Sequence changes in a minibinder against 3-oxoadipate CoA-transferase

The target was 3-oxoadipate CoA-transferase.

Target sequence: MINKICESLRAAVADIEDGSVVMIGGFGNSGIPMQLIEALRLHGARELTIISNNAGTAEEGIASLLRDRLVRKMVCSFPRSSGSIWFERLYEEGKIELELVPQGTLAERIRAAGAGLGGVYTPTGYGTRLAEGKETKVINGKGYVLETAMPADVALIKAHRGDAWGNLIYNTAGRNFNPIMATAARITIAEVNAVVEVGELDPEHVVTPGIFVDRVVLQEVQQHDAA

Starting binder sequence: MKEFKVLRDFIPAKGDLILIIEDDDGLEYFALIRRDKKDPKILVILIAAENGDYKPAEYNDEDNDDLGAYNVDAIIKVVKSVLRR

Computed backbone of the complex, before any changes:
Amino acid sequence: MINKICESLRAAVADIEDGSVVMIGGFGNSGIPMQLIEALRLHGARELTIISNNAGTAEEGIASLLRDRLVRKMVCSFPRSSGSIWFERLYEEGKIELELVPQGTLAERIRAAGAGLGGVYTPTGYGTRLAEGKETKVINGKGYVLETAMPADVALIKAHRGDAWGNLIYNTAGRNFNPIMATAARITIAEVNAVVEVGELDPEHVVTPGIFVDRVVLQEVQQHDAA
Amino acid sequence: MKEFKVLRDFIPAKGDLILIIEDDDGLEYFALIRRDKKDPKILVILIAAENGDYKPAEYNDEDNDDLGAYNVDAIIKVVKSVLRR
């Protein structure tokens, strides 16, 4: 019997090793697997490469991984958010590497990895020094730069509902990078707001089929969330 | 005309110049500026916006006699010009 439901957040991340490449879903403050990130912090794997849209906010989420110096490299489209000083501080000290990737390119490189493609041709950066060292091609009169697929060892994603087969449904506002990241990692771990019985999810509304998901973990209820 | 305020500028250990900028609407930008390795008079400018916008640019820094340093005030003017485009 297939059952991908994890007993705990701790168990879900327990095998993540030092030096892992970890994708983390979310955009701005939406669709972020906050409890999986906290579990990763407590697990304490070091020298991580984090692939995410931004470098976190304040003292929580990705910012907490940075504060605790668990991250060797950020790959992101915007390396800060209001209220966070941790990426800036580490970068100024020379303690963290940055790969700054345009948001659309980041998304397409992740999607390419999920599709089993070696890369994509995208127009961003064509004719500029950003294209140096990359293949370029003119296709139907328009210039493109080859961007290679961007897979990860682990994806930590947030979904609205999941079942024991790993099927996931998202909230519209929280969808963002989560579906493409789910397809692009060797191990995909989903934090969900609710677990439902197999067969309860409408197949026509499943955005992430269970084949892409290895672990599903129900978010823990916080005492102020019990109302 | 949109105005831009530089919140911070710094040079990390790798030697790029970083500008953190806010516009009149409170939208933030992270600008990474570095000298091209093949032609160090050329500044390669990468501007990421909080909303996902991305503006690459290049600038020929003909007036800088010291390639080990950045003329930060001049570069701020260039970045603001790129942002106004």
């Amino acid at each position: 019997m297939i059952n991908k439901i994890c007993e705990s957040l701790r168990a879900a991340v327990a095998d993540i090793e030092d030096g892992s490449v970890v994708m983390i879903g979310g955009f701005g403050n939406s669709g972020i697997p906050m409890q999986l990130i906290e579990a990763l912090r407590l697990h304490g794997a070091r020298e991580l490469t984090i692939i995410s849209n931004n470098a976190g906010t304040a003292e929580e989420g990705i910012a907490s991984l940075l504060r605790d110096r668990l991250v060797r490299k950020m790959v992101c489209s915007f390396p800060r958010s209001s209220g966070s000083i941790w990426f800036e501080r580490l970068y100024e000290e020379g303690k963290i590497e940055l790969e700054l990737v345009p948001q659309g390119t980041l998304a397409e490189r992740i999607r390419a990895a999920g599709a089993g493609l070696g890369g994509v041709y995208t127009p961003t950066g064509y004719g500029t020094r950003l294209a140096e060292g990359k293949e370029t091609k003119v296709i139907n009169g328009k210039g493109y730069v080859l961007e290679t697929a961007m897979p990860a060892d682990v994806a930590l994603i947030k979904a609205h509902r999941g079942d024991a087969w790993g099927n996931l449904i998202y909230n519209t506002a929280g969808r963002n990078f989560n579906p493409i990241m789910a397809t692009a990692a060797r191990i995909t771990i989903a934090e969900v707001n609710a677990v439902v019985e197999v067969g309860e999810l409408d197949p026509e509304h499943v955005v992430t089929p269970g084949i892409f998901v290895d672990r599903v973990v129900l978010q823990e209820v916080q005492q102020h969330d019990a109302a | 005309m949109k105005e831009f305020k530089v919140l911070r500028d710094f040079i990390p250990a790798k030697g790029d110049l970083i500008l953190i900028i806010e516009d009149d609407d409170g939208l933030e930008y992270f600008a990474l500026i570095r000298r091209d390795k093949k032609d160090p008079k050329i500044l390669v400018i990468l501007i990421a916006a909080e909303n996902g916008d991305y503006k690459p640019a290049e600038y020929n820094d003909e007036d800088n006699d010291d390639l080990g340093a950045y003329n930060v005030d001049a570069i701020i003017k260039v970045v603001k010009s790129v942002l106004r485009r």

All structures and binding effects described here were computed, not measured.

Trial 1. The starting binder served as the working design, and E28F replaced its Glu28, which formed a salt bridge from the third strand to target Arg80. The change was predicted to destabilize the complex severely and was not kept. The variant could not be placed reliably on the target. Phenylalanine has no charge to offer an arginine, so the loss of the ion pair was a likely cause.

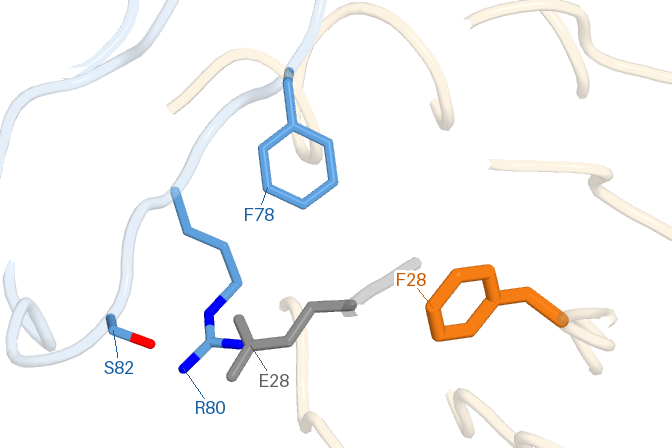
E28F laid onto the earlier design's pose, with the old side chain in gray, the new one in orange and target Phe78, Arg80 and Ser82 in blue. Each close-up shows one of several predicted models, with close polar atoms joined by dashes; the text follows the consensus of the predictions, so the two can differ.

Trial 2. I42K altered a fourth-strand isoleucine that rested against target Arg129. Predicted binding was essentially unchanged, and the working design retained Ile42. The lysine put a positive charge near that of Arg129, and binder Glu58 lost its hydrogen bond to the arginine's backbone. Binder Tyr54 gained hydrogen bonds to the backbone of target Ser77 and Val101, which may have offset these costs.

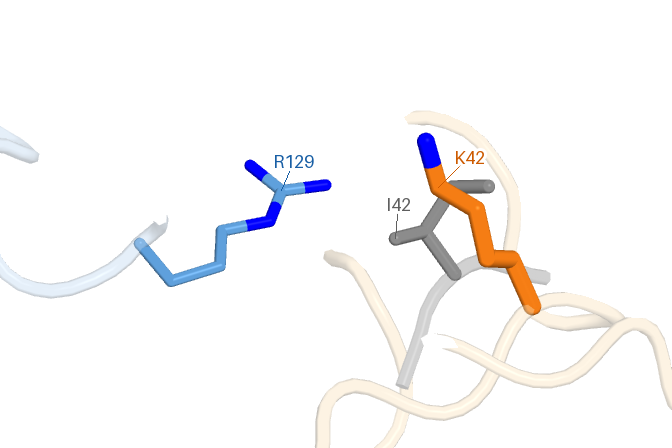
I42K beside target Arg129.

Trial 3. Binder Phe30, on the third strand, sat among target Phe78, Pro79, Phe87 and Leu98. F30I was expected to hurt binding greatly and was discarded. No dependable bound arrangement emerged. Isoleucine is also hydrophobic, but its smaller, branched side chain probably could not fill this nonpolar patch as the flat ring had.

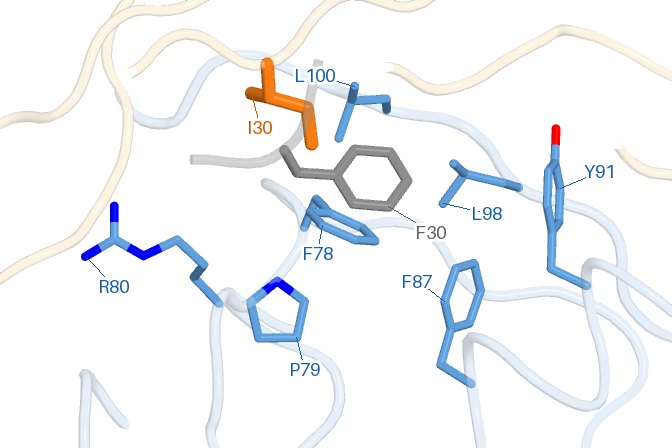
F30I with nearby target residues, including Phe78, Pro79, Phe87 and Leu98.

Trial 4. V44A shortened a fourth-strand valine that touched target Arg129. A large destabilization was predicted, so Val44 stayed. The binder's position on the target became uncertain. The valine's methyl groups may have supported the long aliphatic stem of the arginine, which alanine would struggle to reach.

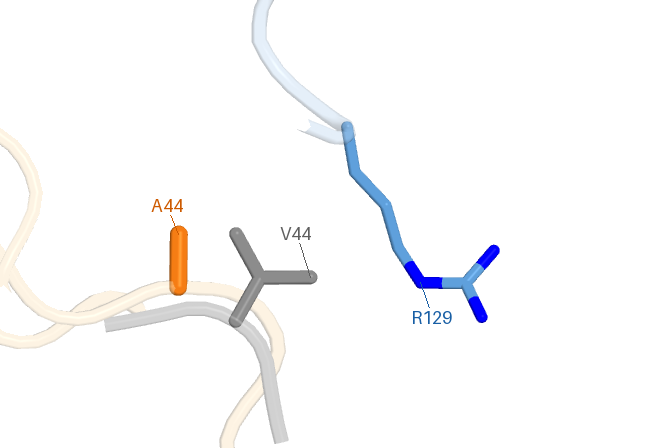
V44A laid onto the earlier design's pose, next to target Arg129.

Trial 5. F10R exchanged the first-strand phenylalanine that lay against Glu92 in a target helix. This was predicted to destabilize the complex markedly and was not adopted. Although arginine might have paired with the glutamate, the variant had no trustworthy placement. The broad nonpolar face of the ring appeared to matter more here than a complementary charge.

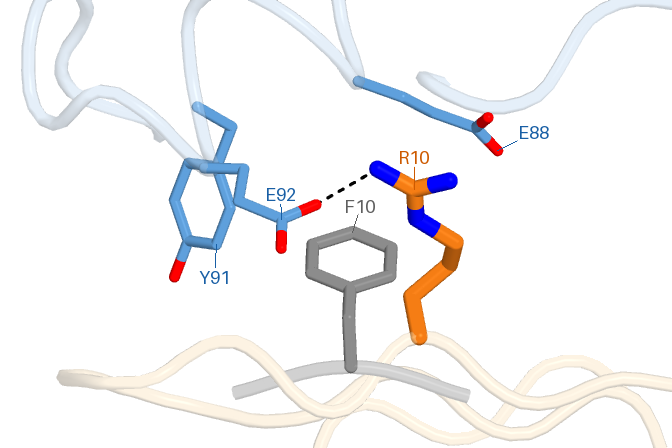
F10R with target Glu88, Tyr91 and Glu92.

Trial 6. V44I lengthened the fourth-strand valine next to target Arg129. The change was expected to help binding, and the variant became the working design. Ile44 still touched Arg129; elsewhere, binder Phe10 gained contact with target Tyr91, while binder Ile20 lost contact with target Glu88. Taken with the alanine result, this suggested that a larger branched, nonpolar side chain filled the space beside the arginine more fully.

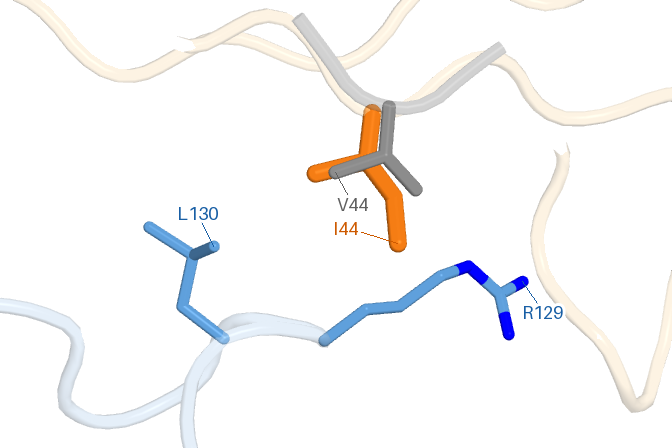
V44I with target Arg129 and Leu130.

Trial 7. P12G removed the ring of a first-strand proline that leaned on target Tyr91. It was expected neither to help nor to hurt, and was not carried forward. Gly12 only grazed target Tyr91 and Glu92, and binder Phe10 lost its contact with Tyr91. Binder Asp16, however, now touched that tyrosine and formed a hydrogen bond with it, possibly making up the difference.

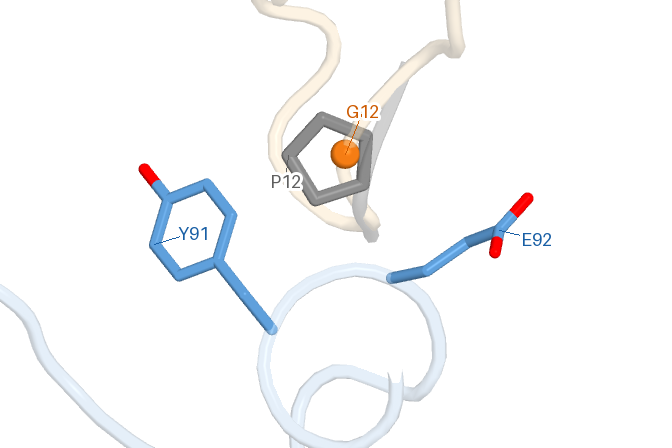
P12G near target Tyr91 and Glu92.

Trial 8. N60D+N64I changed binder Asn60 in the fifth strand and Asn64 in a loop, neither of which made lasting contact with the target. The predicted stability of the complex stayed about level, leaving the working design as it was. The new residues did not engage the target either, which probably explained the lack of effect.

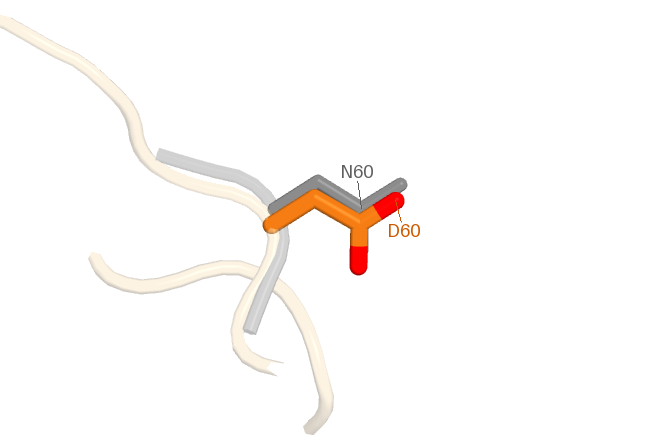
N60D, with no target residue close enough to be drawn.

Trial 9. D39Q neutralized a loop aspartate that only brushed target Arg129. The change was expected to hurt substantially and was dropped. No reliable complex was obtained, and so slight an original contact did not explain the result. Asp39 might have steadied its loop or attracted the arginine from a distance.

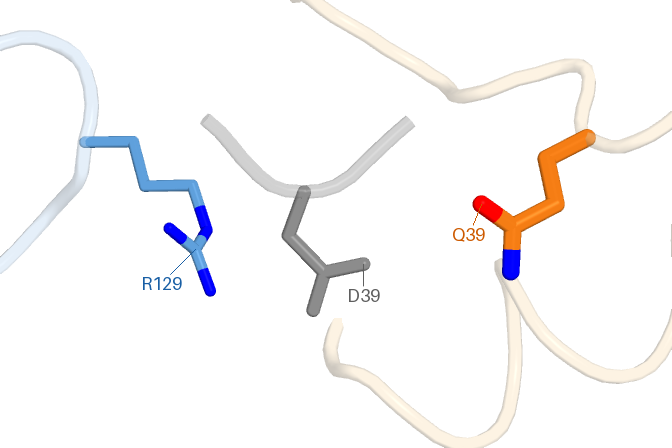
D39Q laid onto the earlier design's pose, near target Arg129.

Trial 10. P12S+P56A replaced first-strand Pro12, which touched target Tyr91, and fifth-strand Pro56, which touched target Leu130. Together the changes were predicted to stabilize the complex, and both entered the working design. Ser12 stayed against Tyr91, whereas Ala56 scarcely reached Leu130. Binder Ile20, Glu28 and Tyr54 gained packing against target Glu88, Arg80 and Leu100, respectively. Proline restricts the backbone and lacks an amide hydrogen, so its removal may have let the strands settle more favorably, although neither change could be credited individually.

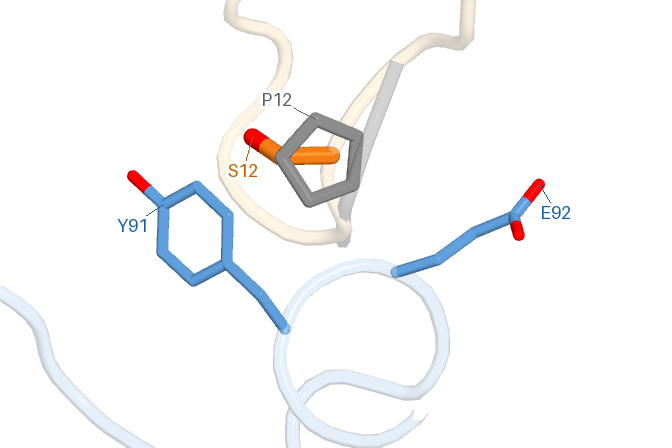
P12S near target Tyr91 and Glu92.

Trial 11. L46Q put a polar side chain in place of the fourth-strand leucine that met target Leu130. Stabilization was predicted, and the working design took on Gln46. The glutamine preserved the Leu130 contact. Binder Asp16 gained a hydrogen bond to target Tyr91, and binder Leu32 took over from binder Tyr54 against target Leu100. The benefit may have come from this wider adjustment, since the local contact alone did not account for it.

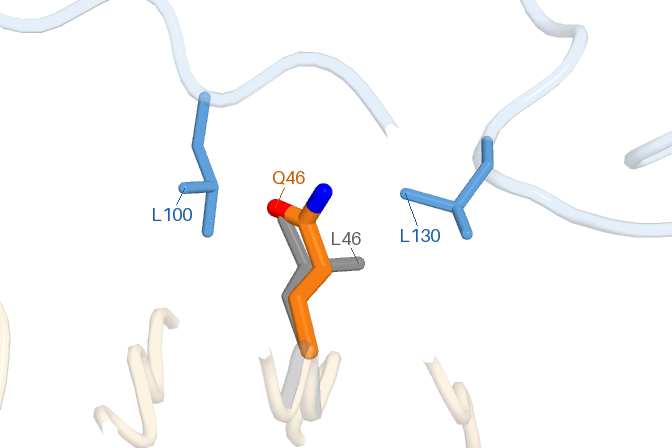
L46Q with target Leu100 and Leu130.

Trial 12. I20E+A49L altered second-strand Ile20, which lay against target Arg80, and fourth-strand Ala49, which skimmed target Phe78. The pair was predicted to destabilize the complex strongly and was set aside. Glu20 formed a salt bridge with Arg80 but also pressed against the like-charged target Glu88, which lost its salt bridge to binder Arg8. Leu49 remained marginal, although binder Ala48 now touched Phe78. Repulsion between the glutamates was a plausible cause, but a cost from Leu49 could not be excluded.

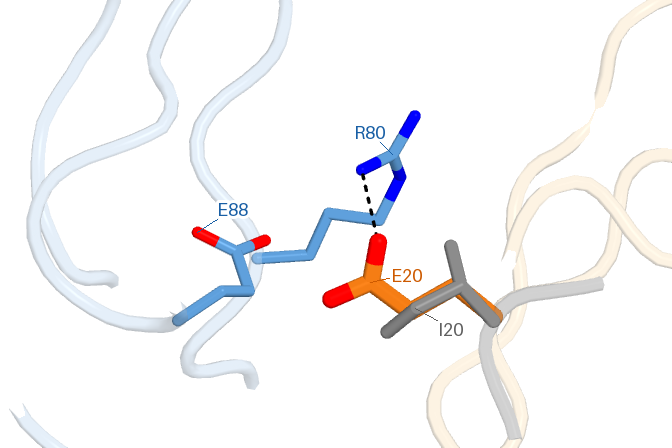
I20E with target Arg80 and Glu88.

Trial 13. D16S+I20V changed the second strand, where Asp16 was hydrogen-bonded to target Tyr91 and Ile20 touched target Arg80. Little effect on binding was expected, and neither change was retained. Ser16 made no persistent contact, while Val20 still met Arg80. The hydrogen bond therefore seemed dispensable in this setting, and a smaller nonpolar residue appeared adequate beside the arginine.

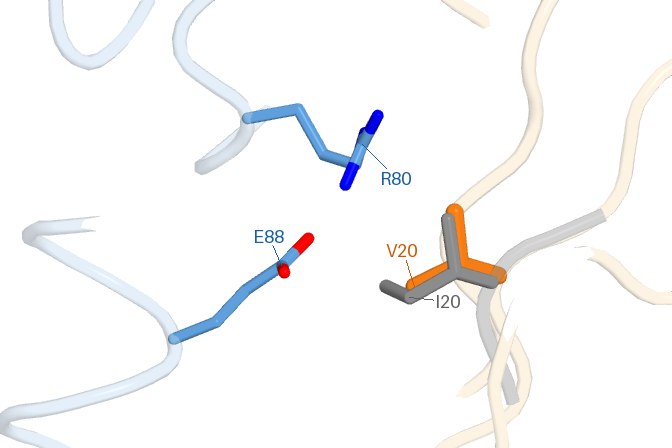
I20V with target Arg80 and Glu88.

Trial 14. D65V replaced a loop aspartate that had no consistent contact with the target. The complex was predicted to be about as stable as before, and the working design kept Asp65. Valine likewise stayed out of the interface, suggesting that charge at this position mattered little to the target.

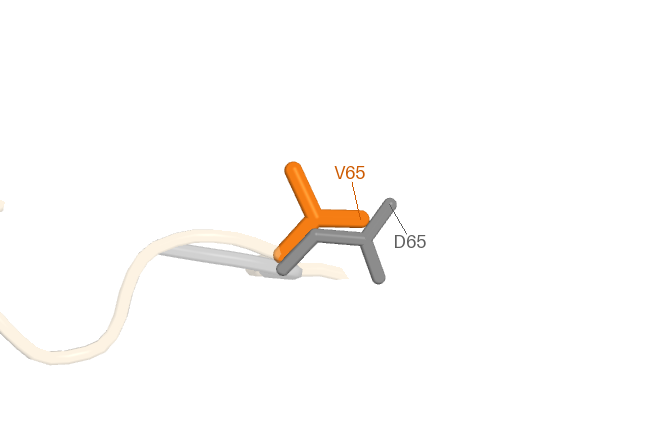
D65V, with no target residue near enough to be shown.

Trial 15. A48I+A49Q enlarged neighboring fourth-strand alanines, of which Ala48 contacted target Leu100 and Ala49 lightly touched target Phe78. The combination was expected to hurt considerably and was rejected. Ile48 reached target Ser77 and Phe78 as well as Leu100, binder Gln46 also met Leu100, and Gln49 remained peripheral. These added contacts did not explain the loss. Crowding by the branched isoleucine was possible, but so was a penalty for replacing Ala49, a feature shared with trial 12.

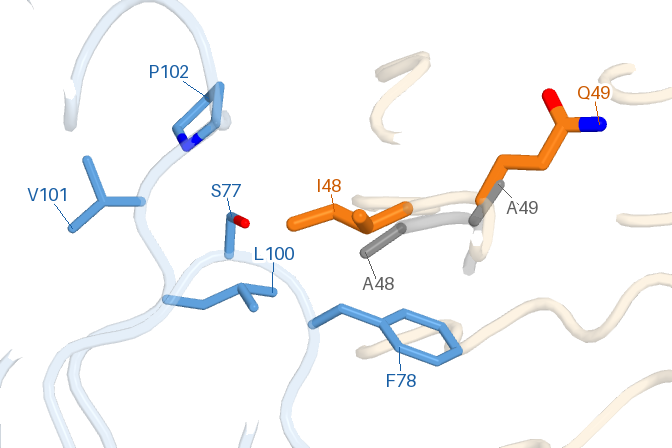
A48I+A49Q with target Ser77, Phe78, Leu100, Val101 and Pro102.

Trial 16. A13K extended a loop alanine that sat at the fringe of target residues Tyr91 to Gly94. No appreciable stabilization or destabilization was predicted, so Ala13 remained. Lys13 lay against target Glu93 and formed a backbone-to-backbone hydrogen bond with target Glu92, while binder Asp16 gained packing against Tyr91. The cost of ordering and partly desolvating a flexible lysine may have cancelled these gains.

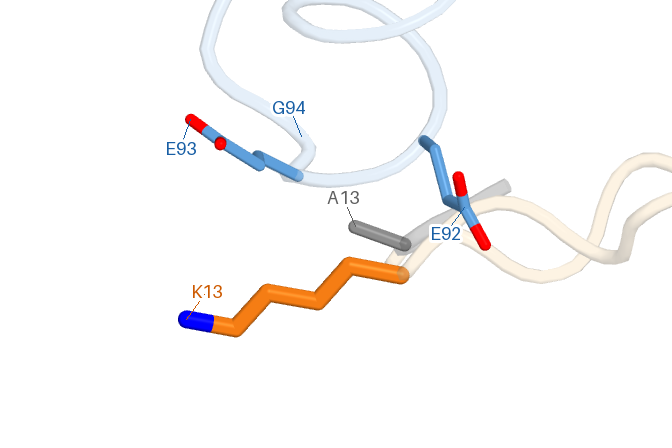
A13K beside target Glu92, Glu93 and Gly94.

Trial 17. A48F placed a ring at the fourth-strand alanine that touched target Leu100. Its expected effect was neutral, and the working design was left unchanged. Phe48 spread across target Leu100, Val101 and Pro102, and binder Phe30 also reached Leu100, but binder Asp16 lost its hydrogen bond to target Tyr91. The site apparently had room for a large residue, so size alone at position 48 was unlikely to explain trial 15.

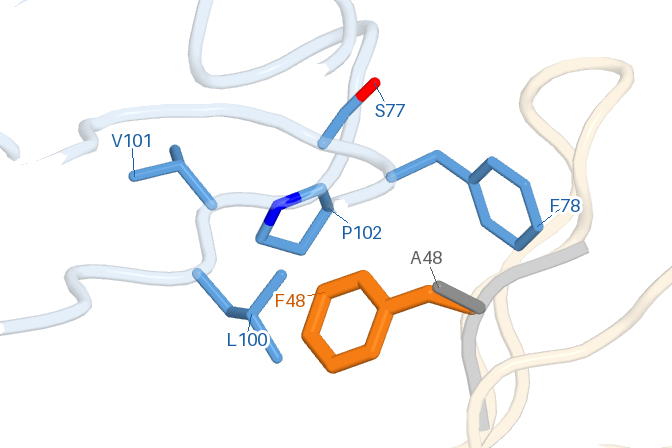
A48F with target Ser77, Phe78, Leu100, Val101 and Pro102.

Trial 18. R8Q+E58N replaced first-strand Arg8, which formed salt bridges with target Glu88 and Glu92, and fifth-strand Glu58, which held target Arg129 through packing, a salt bridge and a hydrogen bond to its backbone. The pair was expected to make little difference and was not kept. Gln8 disengaged, while Asn58 preserved the hydrogen bond and touched target Thr128 and Arg129. Binder Asp16 and Leu32 gained packing against target Tyr91, and binder Gln46 formed a hydrogen bond to the backbone of target Leu100. The lost salt bridges may have contributed little, or the new contacts may have compensated.

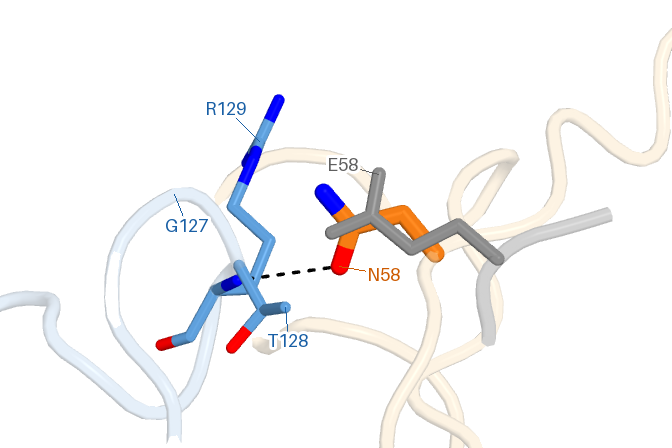
E58N with target Gly127, Thr128 and Arg129.

The best design overall was that of trial 11, which carried P12S+V44I+L46Q+P56A. It was predicted to bind far better than the starting binder, and its interface was modelled with confidence.

Final binder sequence: MKEFKVLRDFISAKGDLILIIEDDDGLEYFALIRRDKKDPKILIIQIAAENGDYKAAEYNDEDNDDLGAYNVDAIIKVVKSVLRR

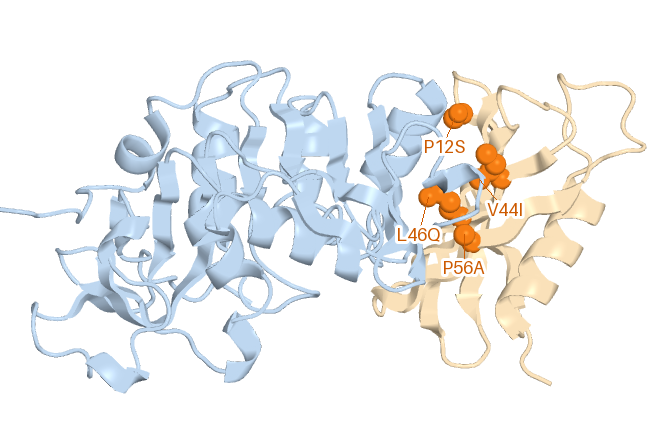
The whole final complex, with the target in pale blue, the binder in pale orange and the side chains that differ from the start as orange spheres.

For this target, the predictions favored an aromatic ring at binder position 30, set among target Phe78, Pro79, Phe87 and Leu98, and another at position 10, against target Glu88, Tyr91 and Glu92. Target Arg80 was well served by a glutamate at binder position 28 and a nonpolar residue at position 20. Near target Arg129, binder position 44 preferred isoleucine to valine and valine to alanine, and position 39 preferred aspartate to glutamine. Glutamine was favored at binder position 46, beside target Leu130, as was the joint replacement of binder Pro12 and Pro56 by serine and alanine.

The predictions argued against giving up the rings of binder Phe10 and Phe30, neutralizing binder Glu28 or Asp39, or shrinking position 44. They also cautioned against a glutamate at position 20, an isoleucine at position 48 and larger residues at position 49, though these were tested only in pairs. Additional contacts did not by themselves improve predicted binding, and the changes at binder positions 60, 64 and 65, outside the interface, offered no advantage.